The starting design was a 71-residue minibinder against a DUF3617 family protein from Sphingomonadales. All structures and binding outcomes here were computed, and none was measured experimentally.

Target: METVKTMRVKQTLAALAIGASCMLAAPALGQKPPLAMLDELEHGDWELRERGVPGPARSICLDNGRKLIQLRHPGLACSSVIVDDKANDVTVQYTCKGQGYGRTHVRRETNALIQIESQGIVDGLPFSYVAEGRRAGACRG

Starting design: DKEKKKKILEKAFEVLFNDPGVSEEELIEQLKKIIKNGYADEAESLVEEYDKKAPDGKFDIKKAFREAKNA

In silico complex, binder last:
Amino acid sequence: METVKTMRVKQTLAALAIGASCMLAAPALGQKPPLAMLDELEHGDWELRERGVPGPARSICLDNGRKLIQLRHPGLACSSVIVDDKANDVTVQYTCKGQGYGRTHVRRETNALIQIESQGIVDGLPFSYVAEGRRAGACRG
Amino acid sequence: DKEKKKKILEKAFEVLFNDPGVSEEELIEQLKKIIKNGYADEAESLVEEYDKKAPDGKFDIKKAFREAKNA
């Protein structure tokens, strides 16, 4: 009886301590890098099929899944802020000073199949890009 | 086609006006380019709408738009 009552009080304090321990353990930088989901996507030739755009899909050689963040600003060294970084969903906002900005959401269905949505400004023009990406094979040299 | 482009611009403004990382200088620079590309009327309409929704927002967006328009 008394040990059970004491254990309930300690379990309450332990729950608070577990909560505090989880907060203390939250900054474990070495366990998973930011945007790990993008790094887990299969390398290779990917076909991006833009919603509402007839014709053939656009092909890209994806050797770095982070390239998906700024498809409308390719090759620019832009700053970025991670808005959401979940196991199967990432949202990143990026700014290319003087060249525009974008906000990109990538949802992983499999490591070979994604949904991507990106909107922003490129060279003073608004853009909205919604596409399905699928790995189609090895990159062609 | 103008209505579709206004809706796309609206999404871009939502990103721009709510981004904690965008400076006032970058905001004004982007507004200048939007105006130069022929979206001045659409941008003014959206600026007025956002100013009414968030008068205590990160920026005085009406002032930023006036500055961009006058440059």

The binder's helices lay against the target's strands and adjoining loops. In helix 1, Ile8 and Leu9 met target Pro126, while Ala12, Val15 and Leu16 gathered around target Tyr101. In helix 2, Glu26 and Lys33 hydrogen-bonded to the backbone of target Gly98, and Asn37 to that of target Asp123 and Gly124. Helix 3 placed Tyr39 against target Pro126. This design was the first baseline, meaning the best design so far, from which each variant was made.

## Variant 1

The binder substitutions p.Ala12Leu and p.Glu29Asp loosened the predicted hold on the target and were dropped. The variant could not be placed reliably. Ala12 had fitted against target Gly120 and Ile121, whereas Glu29 in helix 2 only grazed target Gly98. Crowding by leucine was plausible, although this pair did not isolate it.

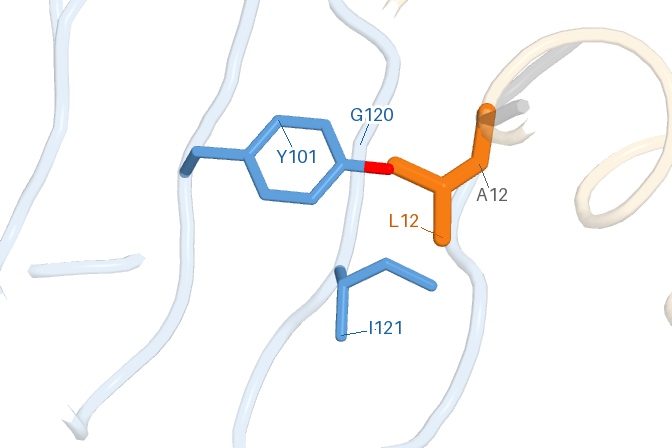
Binder p.Ala12Leu is overlaid on the earlier pose, with the old side chain gray, the new one orange, and target Tyr101, Gly120 and Ile121 blue. The close-ups each come from a single predicted structure, whose polar contacts are dashed; a bond that most other predictions lack is treated as absent in the text.

## Variant 2

After p.Lys11Asn in helix 1, the modelled interface was about as stable as before, and the baseline stood. Lysine had brushed target Gln119 and Ser128, and asparagine made similarly marginal contact with target Tyr101 and Gln119. Nearby binder residues gained some contacts and lost others.

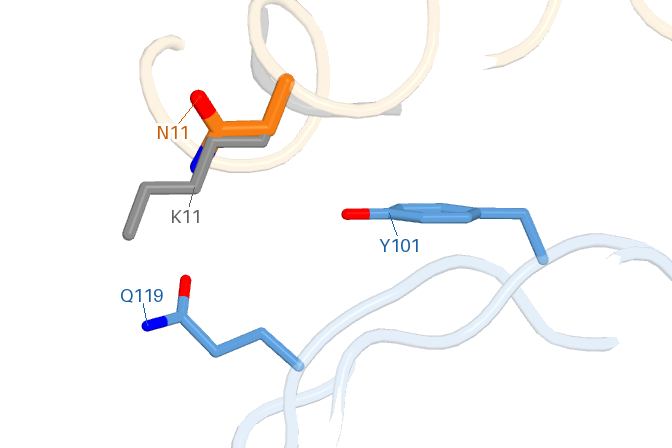
Binder p.Lys11Asn is shown with target Tyr101 and Gln119.

## Variant 3

With p.Phe13Leu, p.Lys33Pro and p.Tyr39Phe, predicted recognition of the target improved, and all three entered the baseline. Leu13, like phenylalanine before it, only skimmed target Tyr101. Pro33 rested on target Gly124 in place of lysine's bond to target Gly98, and the less polar Phe39 reached target Leu125 as well as Pro126. The binder shifted, and its Gln30 gained hydrogen bonds to the backbone of target Cys96 and Gly100. No single substitution could be credited from this comparison.

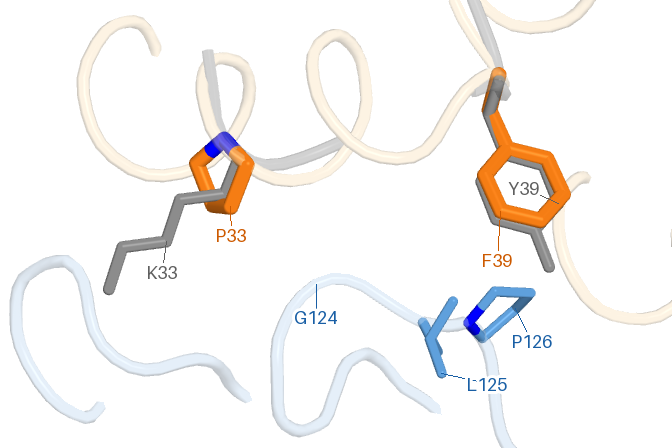
Binder p.Tyr39Phe and p.Lys33Pro are shown with target Gly124, Leu125 and Pro126.

## Variant 4

The variant carrying p.Leu16Phe, p.Glu29Lys and p.Pro55Ala showed poorer predicted binding and was discarded. Binder position 16 still lay against target Tyr101, position 29 still grazed target Gly98, and loop position 55 stayed off the interface. The contacts did not explain the decline.

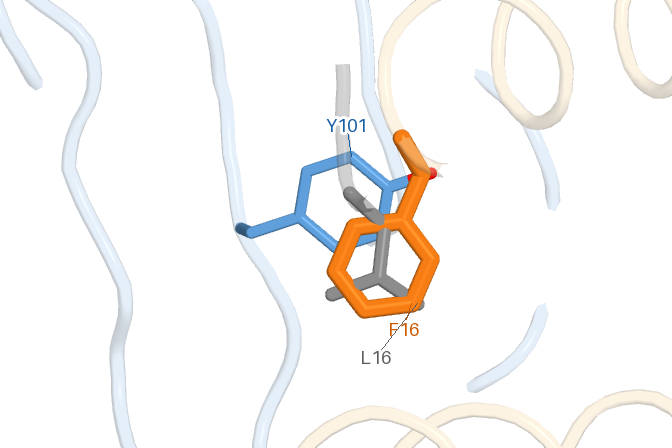
Binder p.Leu16Phe is shown with target Tyr101.

## Variant 5

When p.Pro33Glu was introduced, predicted binding weakened greatly, so proline stayed. Pro33 had rested on target Gly124, but with glutamate no dependable complex emerged. A flexible, charged side chain may have suited this spot less well than a compact, rigid ring.

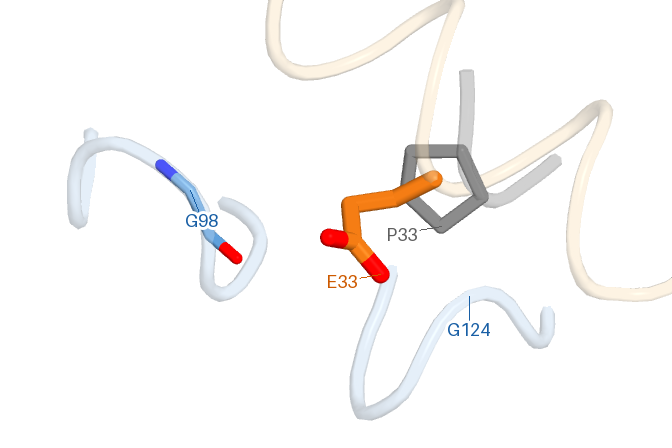
Binder p.Pro33Glu is shown with target Gly98 and Gly124.

## Variant 6

For p.Lys11Leu, p.Gln30Asn and p.Ala54Gly together, computed affinity was severely compromised, and none was kept. The binding mode became uncertain. Of these binder positions, only Gln30 had made steady contacts, bonding to the backbone of target Cys96 and Gly100 and lying against target Tyr101. The shorter asparagine may not have reached, although the other substitutions could have contributed.

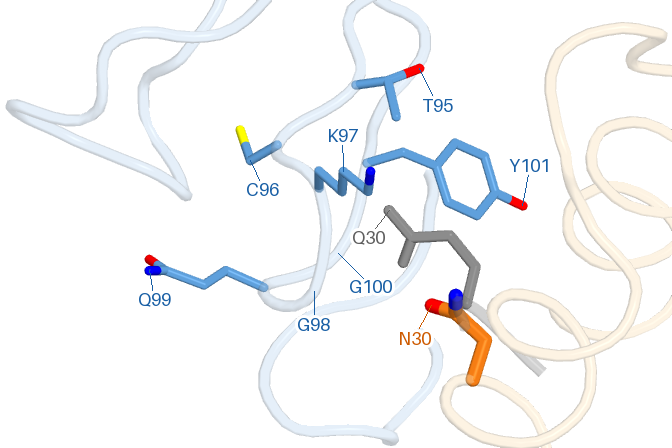
Binder p.Gln30Asn is shown with target Thr95 through Tyr101.

## Variant 7

The loop substitutions p.Asp51Tyr and p.Gly57Ala made the predicted hold looser and were rejected. Neither position engaged the target before or after, yet binder Val15 lost contact with target Arg103. The effect was presumably indirect, perhaps through loop shape.

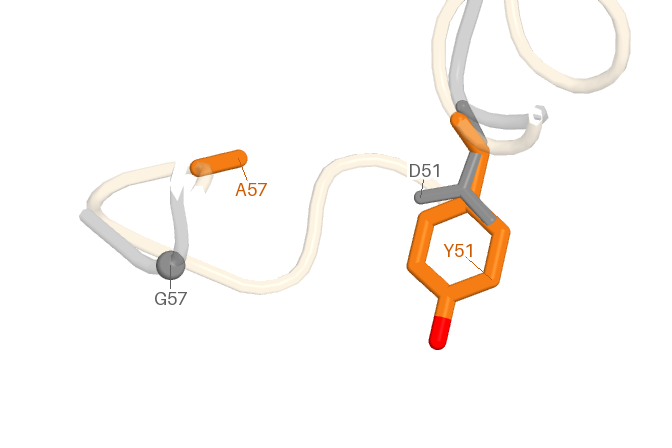
Binder p.Asp51Tyr and p.Gly57Ala are shown with no target residue close enough to draw.

## Variant 8

After p.Asn37Ala and p.Phe59Val, the modelled interface was less stable, and the baseline was retained. Ala37 still touched target Gly124 but lacked the amide that had bonded to the backbone of target Asp123 and Gly124. Binder Glu26 also lost its bond to target Gly98. These losses offered a likely explanation, although loop position 59, which had no steady target contact, may have affected the fold.

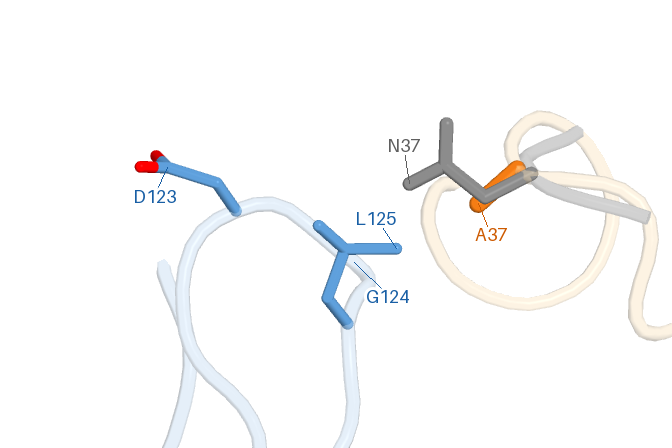
Binder p.Asn37Ala is shown with target Asp123, Gly124 and Leu125.

## Variant 9

With the loop substitutions p.Asp19Asn and p.Asp56Trp, recognition was predicted to improve, and both were carried forward. Asn19 preserved aspartate's hydrogen bond to target Thr95 and added packing against target Gln93, while binder position 56 remained off the interface. A neutral amide may have fitted better here, but the two effects were not separated.

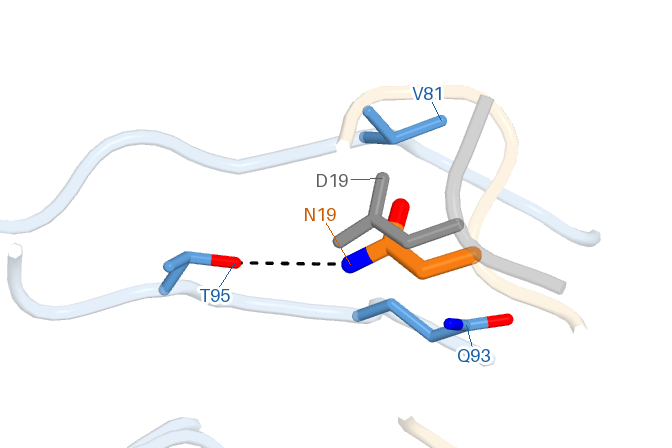
Binder p.Asp19Asn is shown with target Val81, Gln93 and Thr95.

## Variant 10

The p.Ile8Leu variant showed essentially unchanged predicted binding and was not adopted. Leucine, similarly hydrophobic but differently branched, kept the contacts with target Pro126 and Ser128 and lost that with target Phe127. This baseline appeared to tolerate the loss.

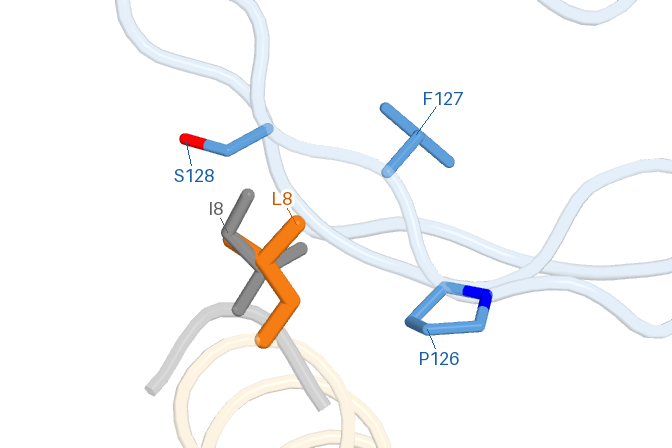
Binder p.Ile8Leu is shown with target Pro126, Phe127 and Ser128.

## Variant 11

When p.Glu26Gln was introduced, computed binding weakened sharply, and glutamate was retained. Glu26 had lain against target Thr95 and Lys97 and bonded to the backbone of target Gly98. Gln26 bonded to target Ser79 instead, and binder Gln30 lost its grip on target Gly100. The negative charge may have helped position helix 2 beside the target's positive Lys97.

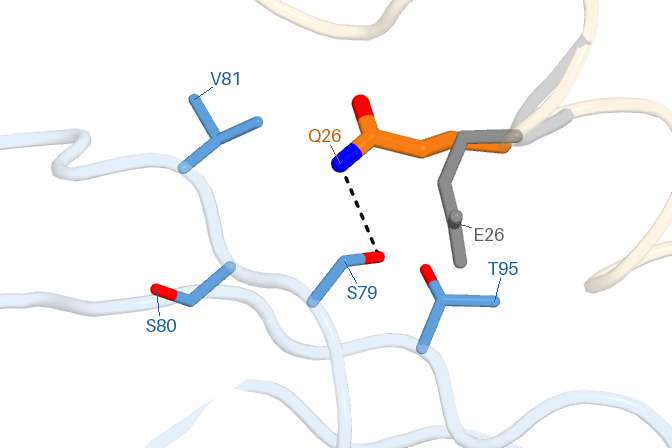
Binder p.Glu26Gln is shown with target Ser79, Ser80, Val81 and Thr95.

## Variant 12

For p.Ala12Leu alone, predicted affinity was severely compromised, so alanine remained. No reliable placement was found. Ala12 had nestled against target Gly120 and Ile121 with its backbone bonded to target Tyr101, an approach probably too close to admit leucine.

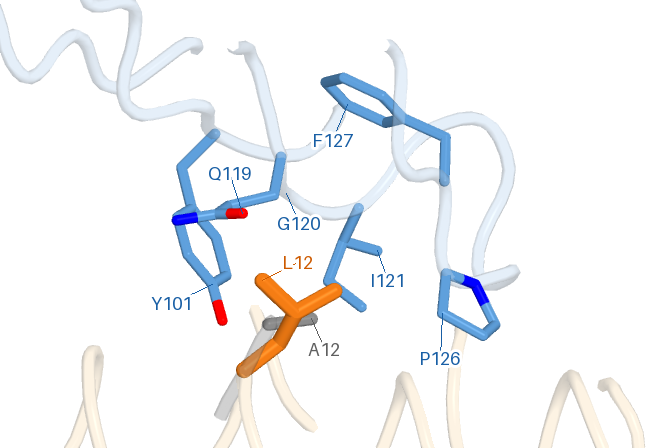
Binder p.Ala12Leu is shown with target Tyr101, Gln119, Gly120, Ile121, Pro126 and Phe127.

## Variant 13

The substitution p.Val15Ile tightened the predicted hold and joined the baseline. Ile15 kept valine's packing against target Tyr101 and Arg103 and also reached target Gln119, although its backbone no longer bonded to target Gln93. The extra carbon plausibly filled the space between these side chains better.

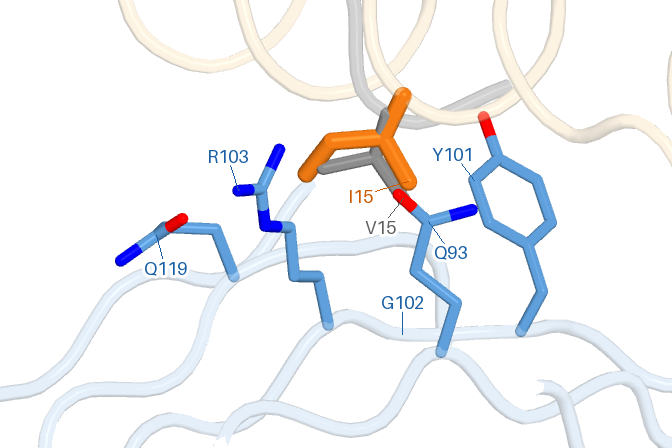
Binder p.Val15Ile is shown with target Gln93, Tyr101, Gly102, Arg103 and Gln119.

## Variant 14

After the reversion p.Pro33Lys, the modelled interface was far less stable, and proline was kept. Lysine traded the contact with target Gly124 for its original bond to target Gly98, while binder Gln30 lost its bond to target Cys96. This isolated a benefit of proline, which may have shaped helix 2 so that Gln30 sat well.

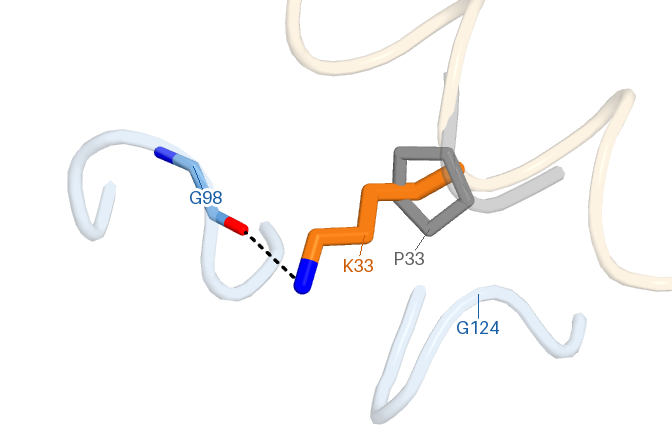
Binder p.Pro33Lys is shown with target Gly98 and Gly124.

## Variant 15

With p.Asn37Ile, predicted recognition deteriorated greatly, and the variant was dropped. It yielded no trustworthy complex. An isoleucine side chain could not replace asparagine's bonds to the backbone of target Asp123 and Gly124, suggesting, as variant 8 had, that this loop needed a polar partner.

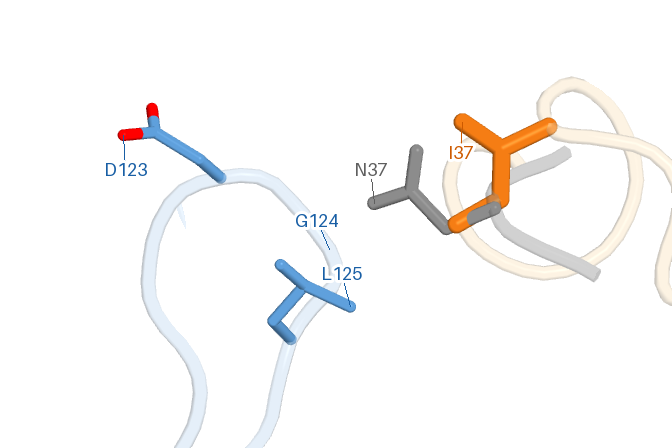
Binder p.Asn37Ile is shown with target Asp123, Gly124 and Leu125.

## Variant 16

The p.Lys11Asn variant showed better predicted binding and became the baseline. Lys11 had by now come to lie against target Gln119, and asparagine turned that contact into a hydrogen bond, although binder Asn19 lost its bond to target Thr95. The same substitution had been neutral in variant 2, so intervening changes may have brought the two amides within reach.

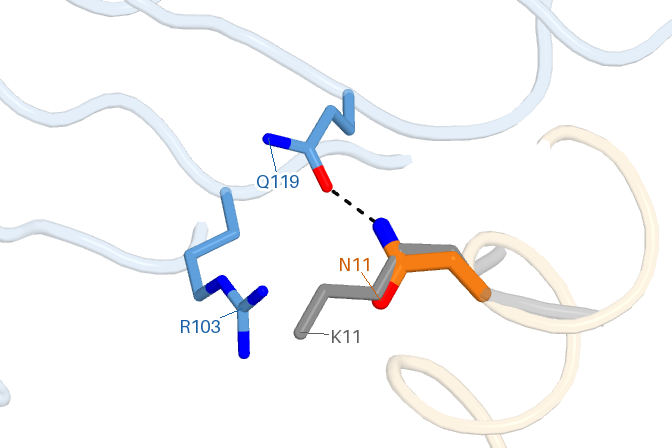
Binder p.Lys11Asn is shown with target Arg103 and Gln119.

## Variant 17

When p.Ile8Leu and p.Lys58Ala were introduced, predicted binding weakened, and neither was kept. Leu8 retained contact with target Pro126 but lost target Phe127 and Ser128, while binder loop position 58 stayed off the interface. Reduced packing was a possible cause, but leucine had been tolerated in variant 10, so the loop substitution could not be excluded.

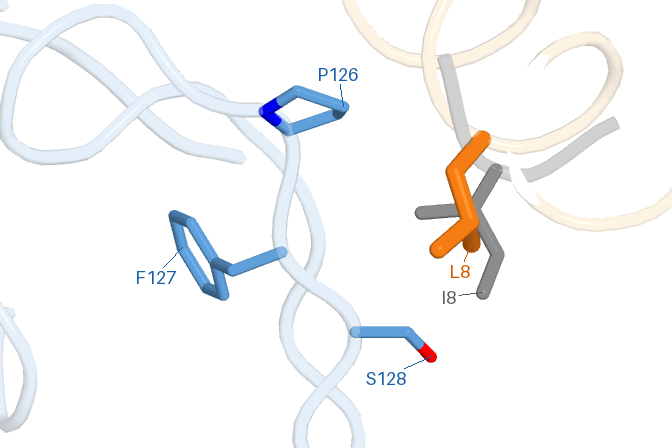
Binder p.Ile8Leu is shown with target Pro126, Phe127 and Ser128.

## Final design and target preferences

Variant 16 was the best design overall, with far better predicted binding than the start. It carried p.Lys11Asn, p.Phe13Leu, p.Val15Ile, p.Asp19Asn, p.Lys33Pro, p.Tyr39Phe and p.Asp56Trp, and its interface was modelled with confidence.

Final design: DKEKKKKILENALEILFNNPGVSEEELIEQLKPIIKNGFADEAESLVEEYDKKAPWGKFDIKKAFREAKNA

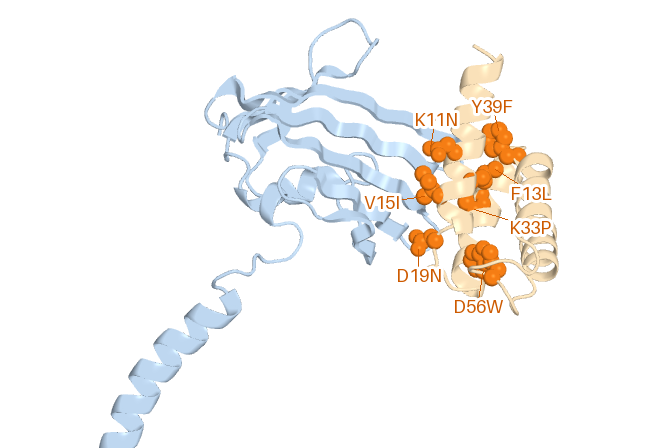
The final complex is shown with the target pale blue, the binder pale orange, and side chains that differ from the start as orange spheres.

On helix 1, the predictions favored closely fitted nonpolar side chains: a small Ala12 against target Gly120 and Ile121, Ile15 and Leu16 around target Tyr101, and Ile8 along target Pro126 to Ser128. Binder Leu9, Ile34 and Phe39 extended this packing, and Asn11 helped once it could bond to target Gln119.

On helix 2, they favored side chains that hydrogen-bonded to the target's backbone: an acidic Glu26 at target Gly98, the long amide of Gln30 at target Cys96 and Gly100, and Asn37 at target Asp123 and Gly124. Proline was preferred at binder position 33, perhaps for its shape, since it made no steady contact in the final complex.

The predictions argued against bulk at binder position 12, loss of charge at 26, lysine or glutamate at 33, and nonpolar residues at 37. They also suggested caution with the binder's loops, where substitutions could weaken predicted binding without touching the target.